# Side-chain substitutions in a nanobody against a Sphingobacteriaceae DUF4440 protein

The site on this DUF4440 domain-containing protein from Sphingobacteriaceae is chemically mixed. Its strands and loops set aliphatic and aromatic side chains beside histidine, asparagine and glutamine, so a binder must cover nonpolar surface without leaving polar groups buried and unpaired. All structures and outcomes described here are computed, and none comes from a binding experiment.

Target sequence: MESEILKLEAQLIAAILSSDVKVLDQLLHDELIFVNHLGMVLSKKEDLAPHISGDLKITELAVLNQQLHLFGDTCAVVVSKNIRGIYLDQPFENGVKFTRIWKLFNEHWKVIAASSVSC

Starting nanobody sequence: QVQLQESGGGLVQAGGSLRLSCAASGSISGLRVDTWYRQAPGKQREWVATMVDETNIFYASSVEGRFTLSRDNAKNTVYLQMNSLKPEDTAVYYCNLKQFFLSYWGQGTQVTVSS

A model of the two together, with the target as the first chain:
Amino acid sequence: MESEILKLEAQLIAAILSSDVKVLDQLLHDELIFVNHLGMVLSKKEDLAPHISGDLKITELAVLNQQLHLFGDTCAVVVSKNIRGIYLDQPFENGVKFTRIWKLFNEHWKVIAASSVSC
Amino acid sequence: QVQLQESGGGLVQAGGSLRLSCAASGSISGLRVDTWYRQAPGKQREWVATMVDETNIFYASSVEGRFTLSRDNAKNTVYLQMNSLKPEDTAVYYCNLKQFFLSYWGQGTQVTVSS
């Protein structure tokens, strides 16, 4: 269970780095609620849109700390990352801490909620 | 690259009004968050108001009910309407624009409220 979530988290990071929207679509629940570091409440569609348009390119995601808390069919992940990339042709670098909630649906884990803070 | 320029500051008597503008130049597309801060002499920079979007606008308690934040997307300009001004509102006012992890600051505009 925990090792499977660690693999899914790695798949998510790889998909973000490659803007692999097909994999992101598979890992994110259709009713995802994401509160980003700016306080915006985003749907799955809104979270994927910058990857689809090419406005966002993540060039580095360095995991600094990661914790998992398993509650049966639900897993909370807290992860601290350093993130680098290009947004609207401008480079950026920042620390970020995510909380992600994974839920098991008929043998498939999906992210149902997430939030992030800048750090 | 985005550049921000504040304007509209000046000297006003207590009870008066000013409207600050923050004009942005450069390419601005996608989601953005606009914030005003102020800094009085010898004090730390203080949060004033934030627009996450047109339905999510937040104000510091010291200015709520007196200040109104708005945005004109066609002019790429954010406004801070300041009514019922008090001497304690005297400060340099700074606008800030965030897009994802990009953050841009203006140079500031002085507001002085005399008794």
């Amino acid at each position: 269970m925990e090792s499977e979530i660690l693999k899914l988290e790695a798949q998510l990071i790889a998909a973000i780095l490659s803007s692999d929207v097909k994999v992101l679509d598979q890992l994110l629940h259709d009713e995802l609620i994401f509160v980003n570091h700016l306080g915006m409440v985003l749907s799955k569609k809104e979270d994927l849109a910058p990857h689809i348009s090419g406005d966002l390119k993540i060039t580095e995601l360095a995991v600094l700390n990661q914790q998992l808390h398993l509650f049966g069919d639900t897993c909370a992940v807290v992860v601290s990352k350093n993130i680098r990339g290009i947004y609207l042709d401008q480079p950026f670098e920042n620390g970020v801490k995510f909380t992600r909630i994974w839920k098991l649906f008929n043998e498939h884990w999906k992210v149902i909620a997430a939030s992030s803070v800048s750090c | 690259q985005v550049q921000l320029q504040e304007s509209g500051g000046g000297l006003v008597q207590a009870g008066g009004s000013l409207r600050l503008s923050c004009a942005a130049s450069g390419s601005i597309s996608g989601l953005r968050v606009d914030t005003w801060y102020r800094q009085a002499p010898g004090k730390q920079r203080e949060w004033v108001a934030t627009m996450v979007d047109e339905t999510n606008i937040f104000y510091a308690s010291s200015v709520e009910g007196r200040f109104t934040l708005s945005r004109d997307n066609a002019k790429n300009t954010v406004y801070l309407q300041m009514n019922s001004l008090k001497p304690e509102d005297t400060a340099v006012y700074y606008c800030n624009l965030k897009q994802f992890f990009l953050s841009y600051w203006g140079q500031g505009t002085q507001v002085t409220v005399s008794s």

Residues are numbered sequentially along each chain, not by an antibody scheme. Initially, the binder's CDR1 and CDR2 loops meet the target around Met40, while CDR3 reaches target His37, Tyr87, Phe92 and their neighbours. Each step makes substitutions in the best binder so far, the parent, and is compared with it.

Step 1. Changing serine 29 to phenylalanine, arginine 32 to valine and phenylalanine 101 to leucine is predicted to be severely damaging. In the parent, Ser29 and Arg32 only graze the target, whereas Phe101 lies against target His37, Ile83, Phe92, Asn94 and Val96. The variant cannot be placed reliably. Loss of the broad ring is a plausible cause, but the substitutions are not separated.

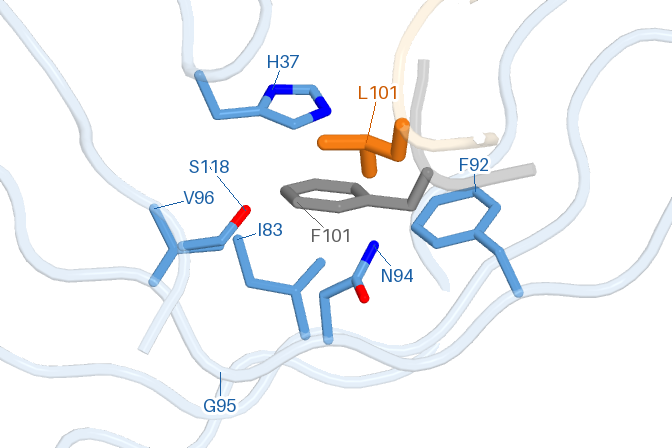
Binder phenylalanine 101 to leucine, with the old side chain gray, the new one orange and target residues, including His37, Ile83 and Phe92, blue. Only one of the repeated predictions is pictured each time, with dashes for its possible hydrogen bonds; the description keeps to bonds found in a majority of the models.

Step 2. A variant taking arginine 32 to asparagine, valine 33 to serine and phenylalanine 101 to tyrosine scores far below the parent. No dependable binding geometry emerges. Serine offers less nonpolar surface than binder Val33 lays against target Leu38 and Met40, and tyrosine may bury an unpaired hydroxyl. Either could contribute.

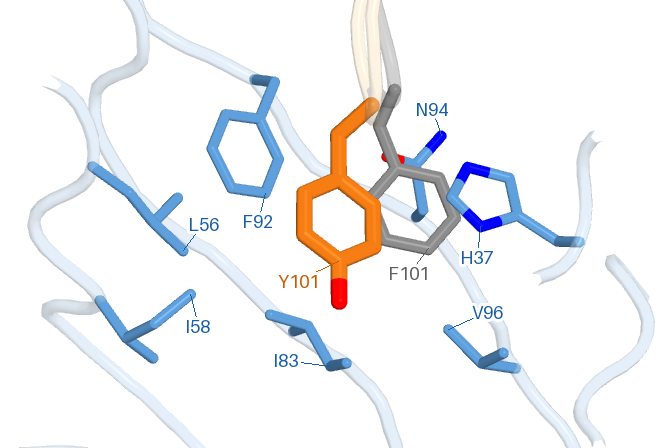
Binder phenylalanine 101 to tyrosine, near target His37, Ile83, Phe92 and Val96.

Step 3. Arginine 32 to tyrosine comes out ahead in the prediction and is carried forward. Both side chains merely brush target Met40, although binder Gln1 gains contact with target Gln90. Replacing a flexible cation with a neutral ring may help organize CDR1, but the local contacts do not explain the gain.

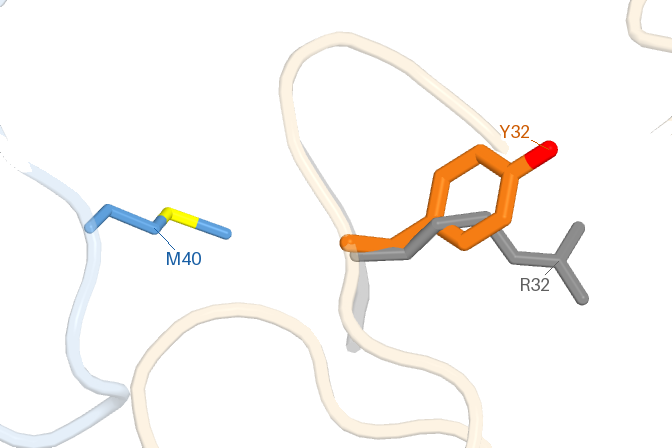
Binder arginine 32 to tyrosine, beside target Met40.

Step 4. With phenylalanine 101 changed to glutamine, the nanobody is expected to be a much weaker binder. It has no reliable placement on the target. This substitution isolates the position and suggests that a polar amide cannot replace the ring against target Ile83, Phe92 and Val96.

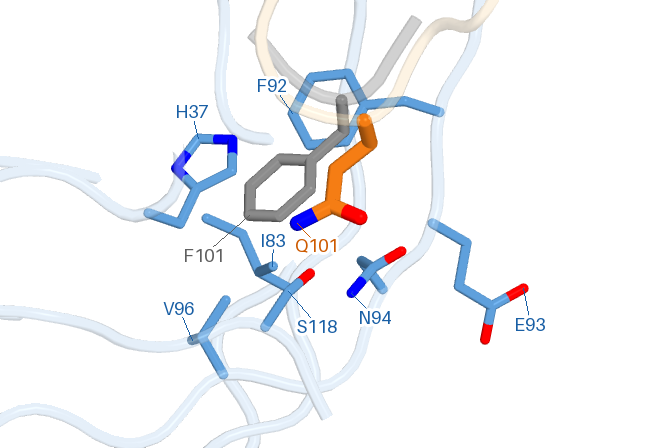
Binder phenylalanine 101 to glutamine, overlaid on the parent's pose near target His37, Phe92 and Asn94.

Step 5. Together, phenylalanine 101 to glycine, leucine 102 to isoleucine and tyrosine 104 to arginine score far below the parent. There, binder Leu102 rests against target Tyr87 and Gln90, and binder Tyr104 skims the same glutamine. The variant yields no trustworthy complex. Glycine removes the ring and loosens the backbone, which may suffice, though the other substitutions could add to the loss.

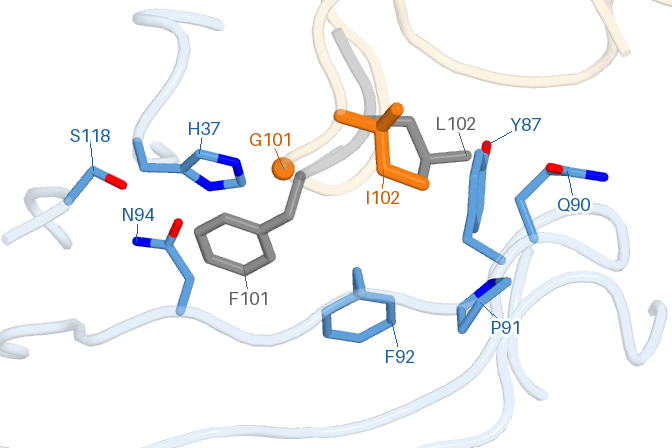
Binder phenylalanine 101 to glycine and leucine 102 to isoleucine, overlaid on the parent's pose near target Tyr87, Gln90 and Phe92.

Step 6. Valine 52 to isoleucine is predicted to be advantageous and gives the new parent. This CDR2 residue keeps its contact with target Met40 and now reaches target Gly39. The extra carbon plausibly covers backbone that glycine leaves accessible. Binder Ser29 also gains a hydrogen bond to target Tyr87, so some benefit may be indirect.

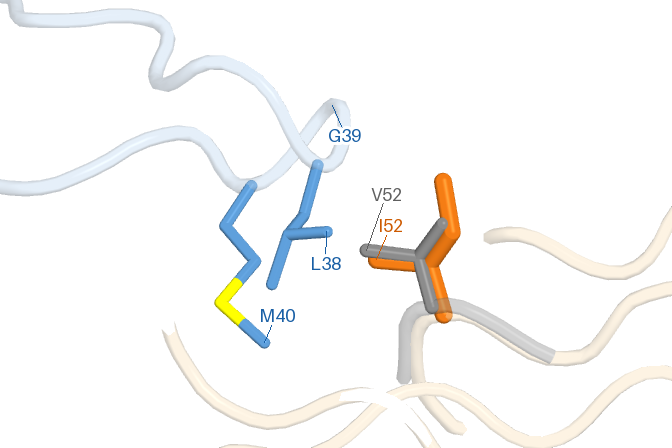
Binder valine 52 to isoleucine, with target Leu38, Gly39 and Met40.

Step 7. Lysine 98 to asparagine comes out far behind in the prediction. The parent's lysine, in CDR3, lies against target Leu38, while the variant has no well-defined docking position. A leucine partner suggests that lysine's hydrocarbon stem is useful, and the shorter, polar asparagine would supply little such surface.

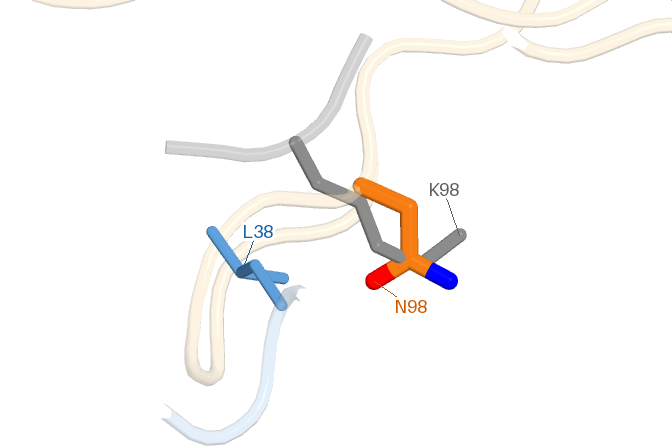
Binder lysine 98 to asparagine, overlaid on the parent's pose beside target Leu38.

Step 8. Phenylalanine 100 to tyrosine scores below the parent. This CDR3 residue retains its backbone hydrogen bond to target His37 and its contacts with target Leu56, Tyr87 and Phe92, but no longer nestles against the histidine. Binder Ser29 also loses its hydrogen bond and contact with target Tyr87. The added hydroxyl may shift how the loops sit.

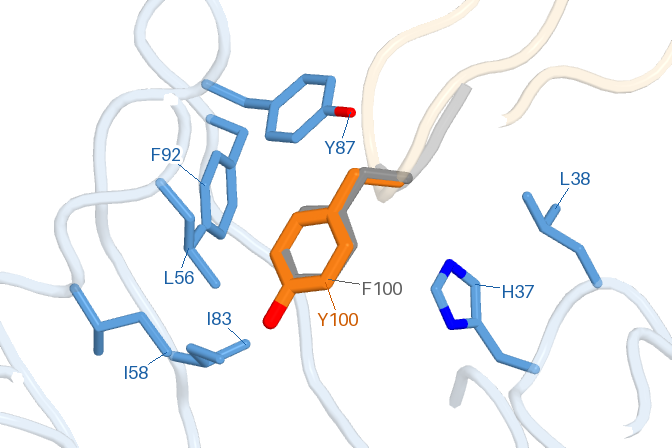
Binder phenylalanine 100 to tyrosine, among target His37, Leu56, Tyr87 and Phe92.

Step 9. Changing tyrosine 32 to phenylalanine is expected to give a weaker binder. Either ring makes only marginal contact with target Met40. The hydroxyl thus appears useful at this CDR1 position, for reasons the contacts do not reveal.

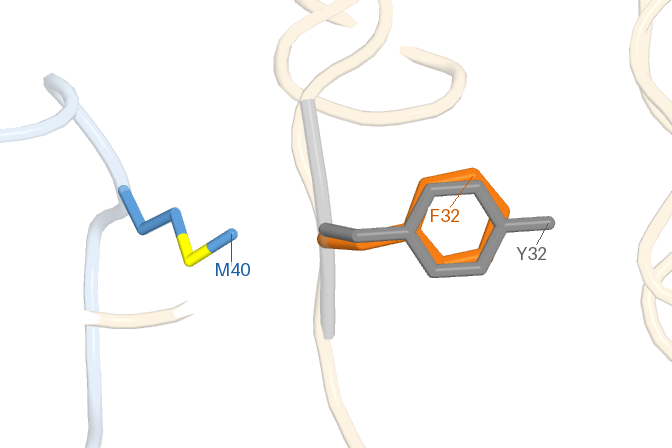
Binder tyrosine 32 to phenylalanine, beside target Met40.

Step 10. The combination of isoleucine 28 to valine, aspartate 34 to leucine and asparagine 56 to aspartate scores above the parent, and all are kept. Binder residue 28 still grazes target Leu88, binder residue 34 still has no persistent target contact, and binder Asp56 just reaches target Gly39. Binder Val33 recovers the contact with target Met40 seen at the start. Better support for the loops is possible, but no single substitution can be credited.

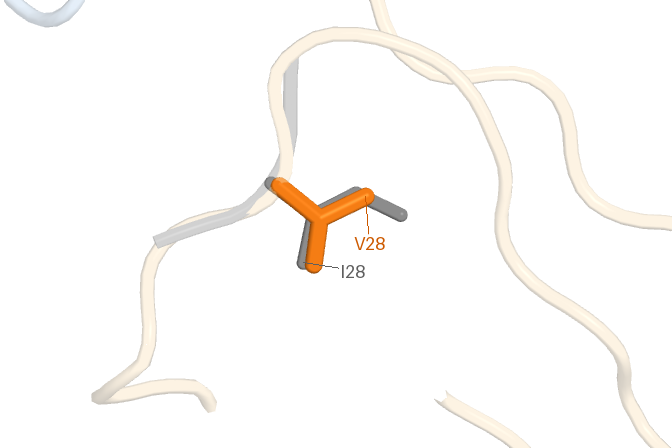
Binder isoleucine 28 to valine, with no target residue near enough to draw.

Step 11. Phenylalanine 101 to lysine is predicted to be strongly damaging. The ring's contacts with target Ile83, Phe92 and their neighbours give way to an uncertain complex. A charge is probably costly on this largely nonpolar patch, consistent with the glutamine result.

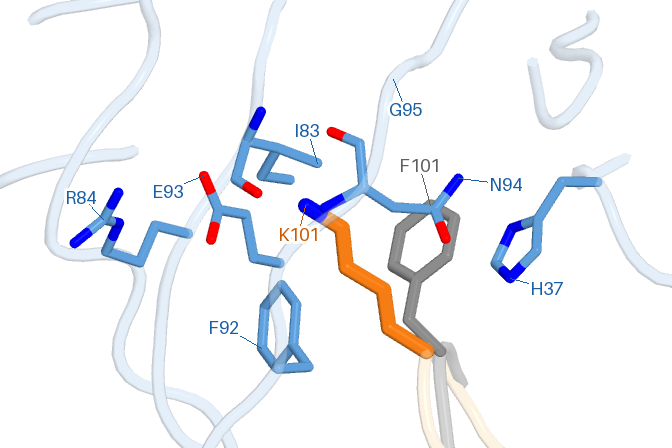
Binder phenylalanine 101 to lysine, overlaid on the parent's pose near target His37, Ile83 and Phe92.

Step 12. Taking isoleucine 52 to valine, phenylalanine 100 to tyrosine and tyrosine 104 to lysine leaves the variant far behind in the prediction. Binder Val52 loses target Gly39, and binder Lys104 finds no lasting partner. Binder Tyr100 leaves target Leu56 and Phe92, meeting target Pro50 and hydrogen bonding to the backbone of target Glu46. Binder Gln99 gains a hydrogen bond to target Tyr87 as binder Ser29 loses its own, and binder Phe101 parts from target Ile83. The new polar contacts apparently do not repay the lost packing.

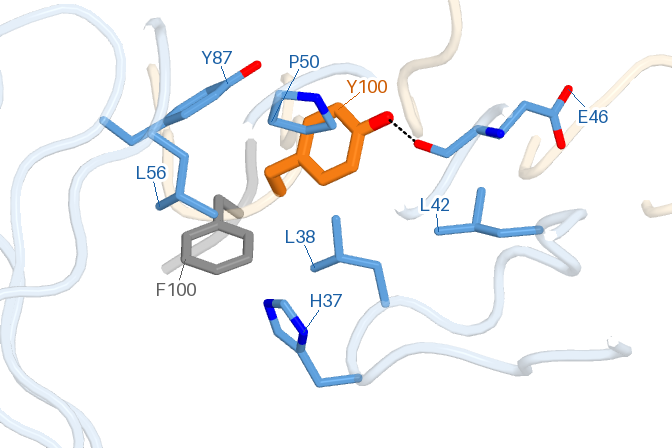
Binder phenylalanine 100 to tyrosine, with target His37, Glu46, Pro50 and Tyr87.

Step 13. Tyrosine 104 to arginine scores below the parent. The arginine hydrogen bonds to target Gln90, which the tyrosine only skimmed, but binder Ser29 loses its hold on target Tyr87. A peripheral hydrogen bond, competing with water, may be worth less than the interaction given up.

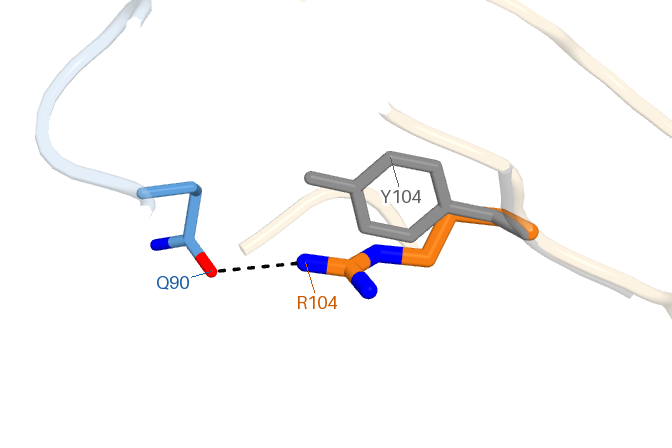
Binder tyrosine 104 to arginine, beside target Gln90.

Step 14. Lysine 98 to asparagine, made in the current parent, is expected to give a far weaker binder. The nanobody adopts a different pose, in which Asn98 brushes target Val63 and the contact with target Leu38 is gone. Lysine may therefore help maintain the original orientation.

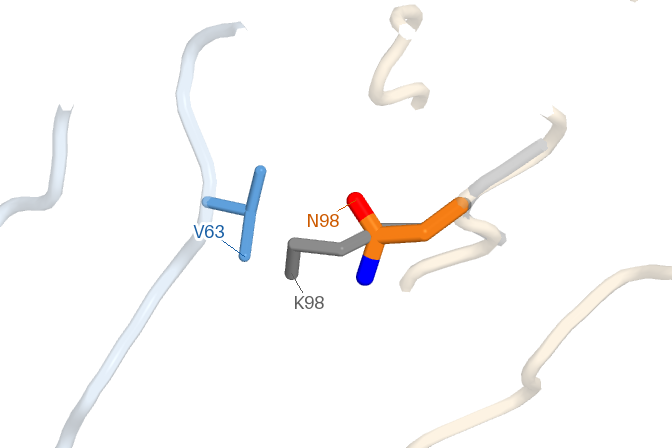
Binder lysine 98 to asparagine near target Val63, with the parent overlaid on the new pose.

Step 15. Serine 29 to phenylalanine is predicted to be damaging. The serine sits against target Tyr87 and hydrogen bonds to it, whereas the ring makes only glancing contact with target Leu88. A small polar side chain seems better matched to this spot than nonpolar bulk.

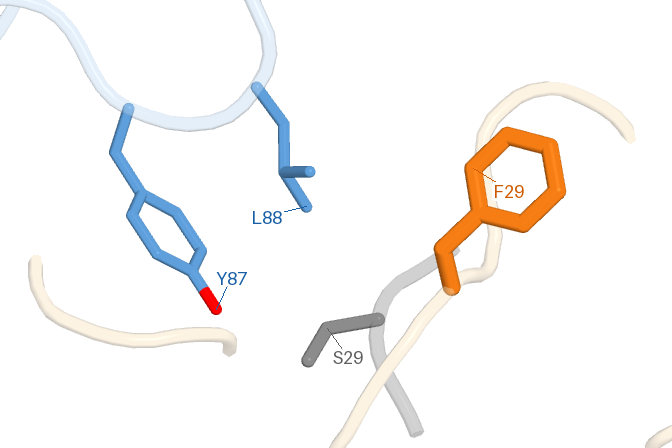
Binder serine 29 to phenylalanine, near target Tyr87 and Leu88.

Step 16. Jointly, phenylalanine 58 to arginine, lysine 98 to asparagine and phenylalanine 100 to tyrosine come out behind in the prediction. Binder residue 58 has no persistent target contact in either form. Binder Tyr100 loses packing with target His37, as does binder Ile52 with target Gly39. Binder Asn98 keeps contact with target Leu38 here, so asparagine does not always upset the pose. Why the other substitutions soften its effect is unclear.

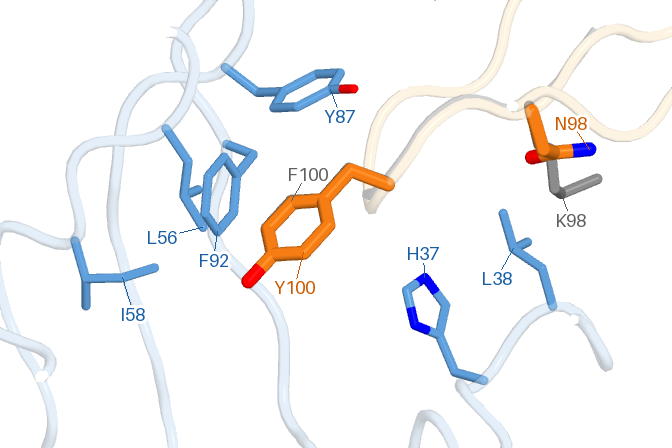
Binder phenylalanine 100 to tyrosine and lysine 98 to asparagine, with target His37, Leu38, Tyr87 and Phe92.

Step 17. A variant combining serine 29 to tyrosine, aspartate 56 to tyrosine and tyrosine 104 to tryptophan scores far below the parent. Binder Tyr29 abandons target Tyr87 to hydrogen bond with target Asp55, binder Tyr56 meets target Val41, and binder Trp104 hydrogen bonds to target Gln90. Meanwhile, binder Phe100 exchanges its packing against target His37 and Phe92 for target Pro50. The larger peripheral rings may pull the central one out of place.

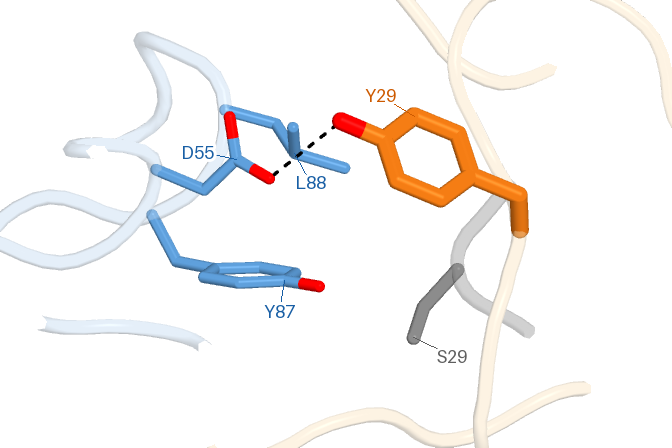
Binder serine 29 to tyrosine, with target Asp55, Tyr87 and Leu88.

Step 18. Phenylalanine 100 to tyrosine, alone in the current parent, is predicted to be tolerated, scoring about level, and is not retained. The tyrosine preserves all the phenylalanine's contacts, including the packing against target His37 lost in step 8. The hydroxyl's cost therefore seems to depend on the surrounding binder sequence.

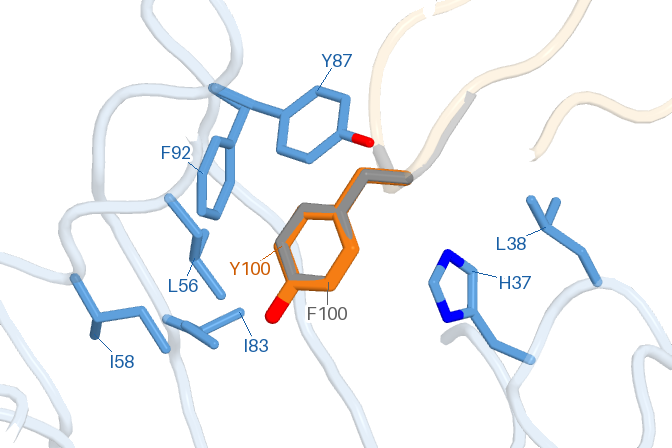
Binder phenylalanine 100 to tyrosine, among target His37, Leu56, Tyr87 and Phe92.

The best design overall is that of step 10, which scores far above the start and has a confidently predicted interface. It carries isoleucine 28 to valine, arginine 32 to tyrosine, aspartate 34 to leucine, valine 52 to isoleucine and asparagine 56 to aspartate.

Final nanobody sequence: QVQLQESGGGLVQAGGSLRLSCAASGSVSGLYVLTWYRQAPGKQREWVATMIDETDIFYASSVEGRFTLSRDNAKNTVYLQMNSLKPEDTAVYYCNLKQFFLSYWGQGTQVTVSS

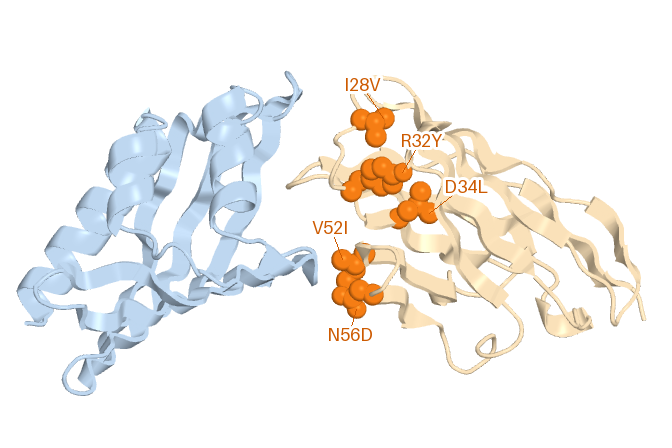
The final complex, with the target pale blue, the binder pale orange and side chains that differ from the start as orange spheres.

The predictions favor an aromatic centre in the binder's CDR3. Binder Phe101 covers target Ile83, Phe92 and Val96, while binder Phe100 spans target His37, Leu56, Tyr87 and Phe92 and hydrogen bonds through its backbone to the histidine. Tyrosine at position 100 is at best neutral. On either side, the long chain of binder Lys98 meets target Leu38, and binder Gln99 and Leu102 rest against target Tyr87.

Around this centre, the favored binder covers target Met40 with aliphatic Leu31, Val33 and Ile52, and keeps the small Ser29 for a hydrogen bond to target Tyr87. Tyrosine is preferred at binder position 32 despite little contact, while binder Val28, Leu34 and Asp56 are supported only as a group. The predictions argue against polar or charged replacements for binder Phe101, asparagine at binder position 98, and peripheral bulk or new hydrogen bonds that come at the expense of existing contacts with target His37, Tyr87 and Phe92.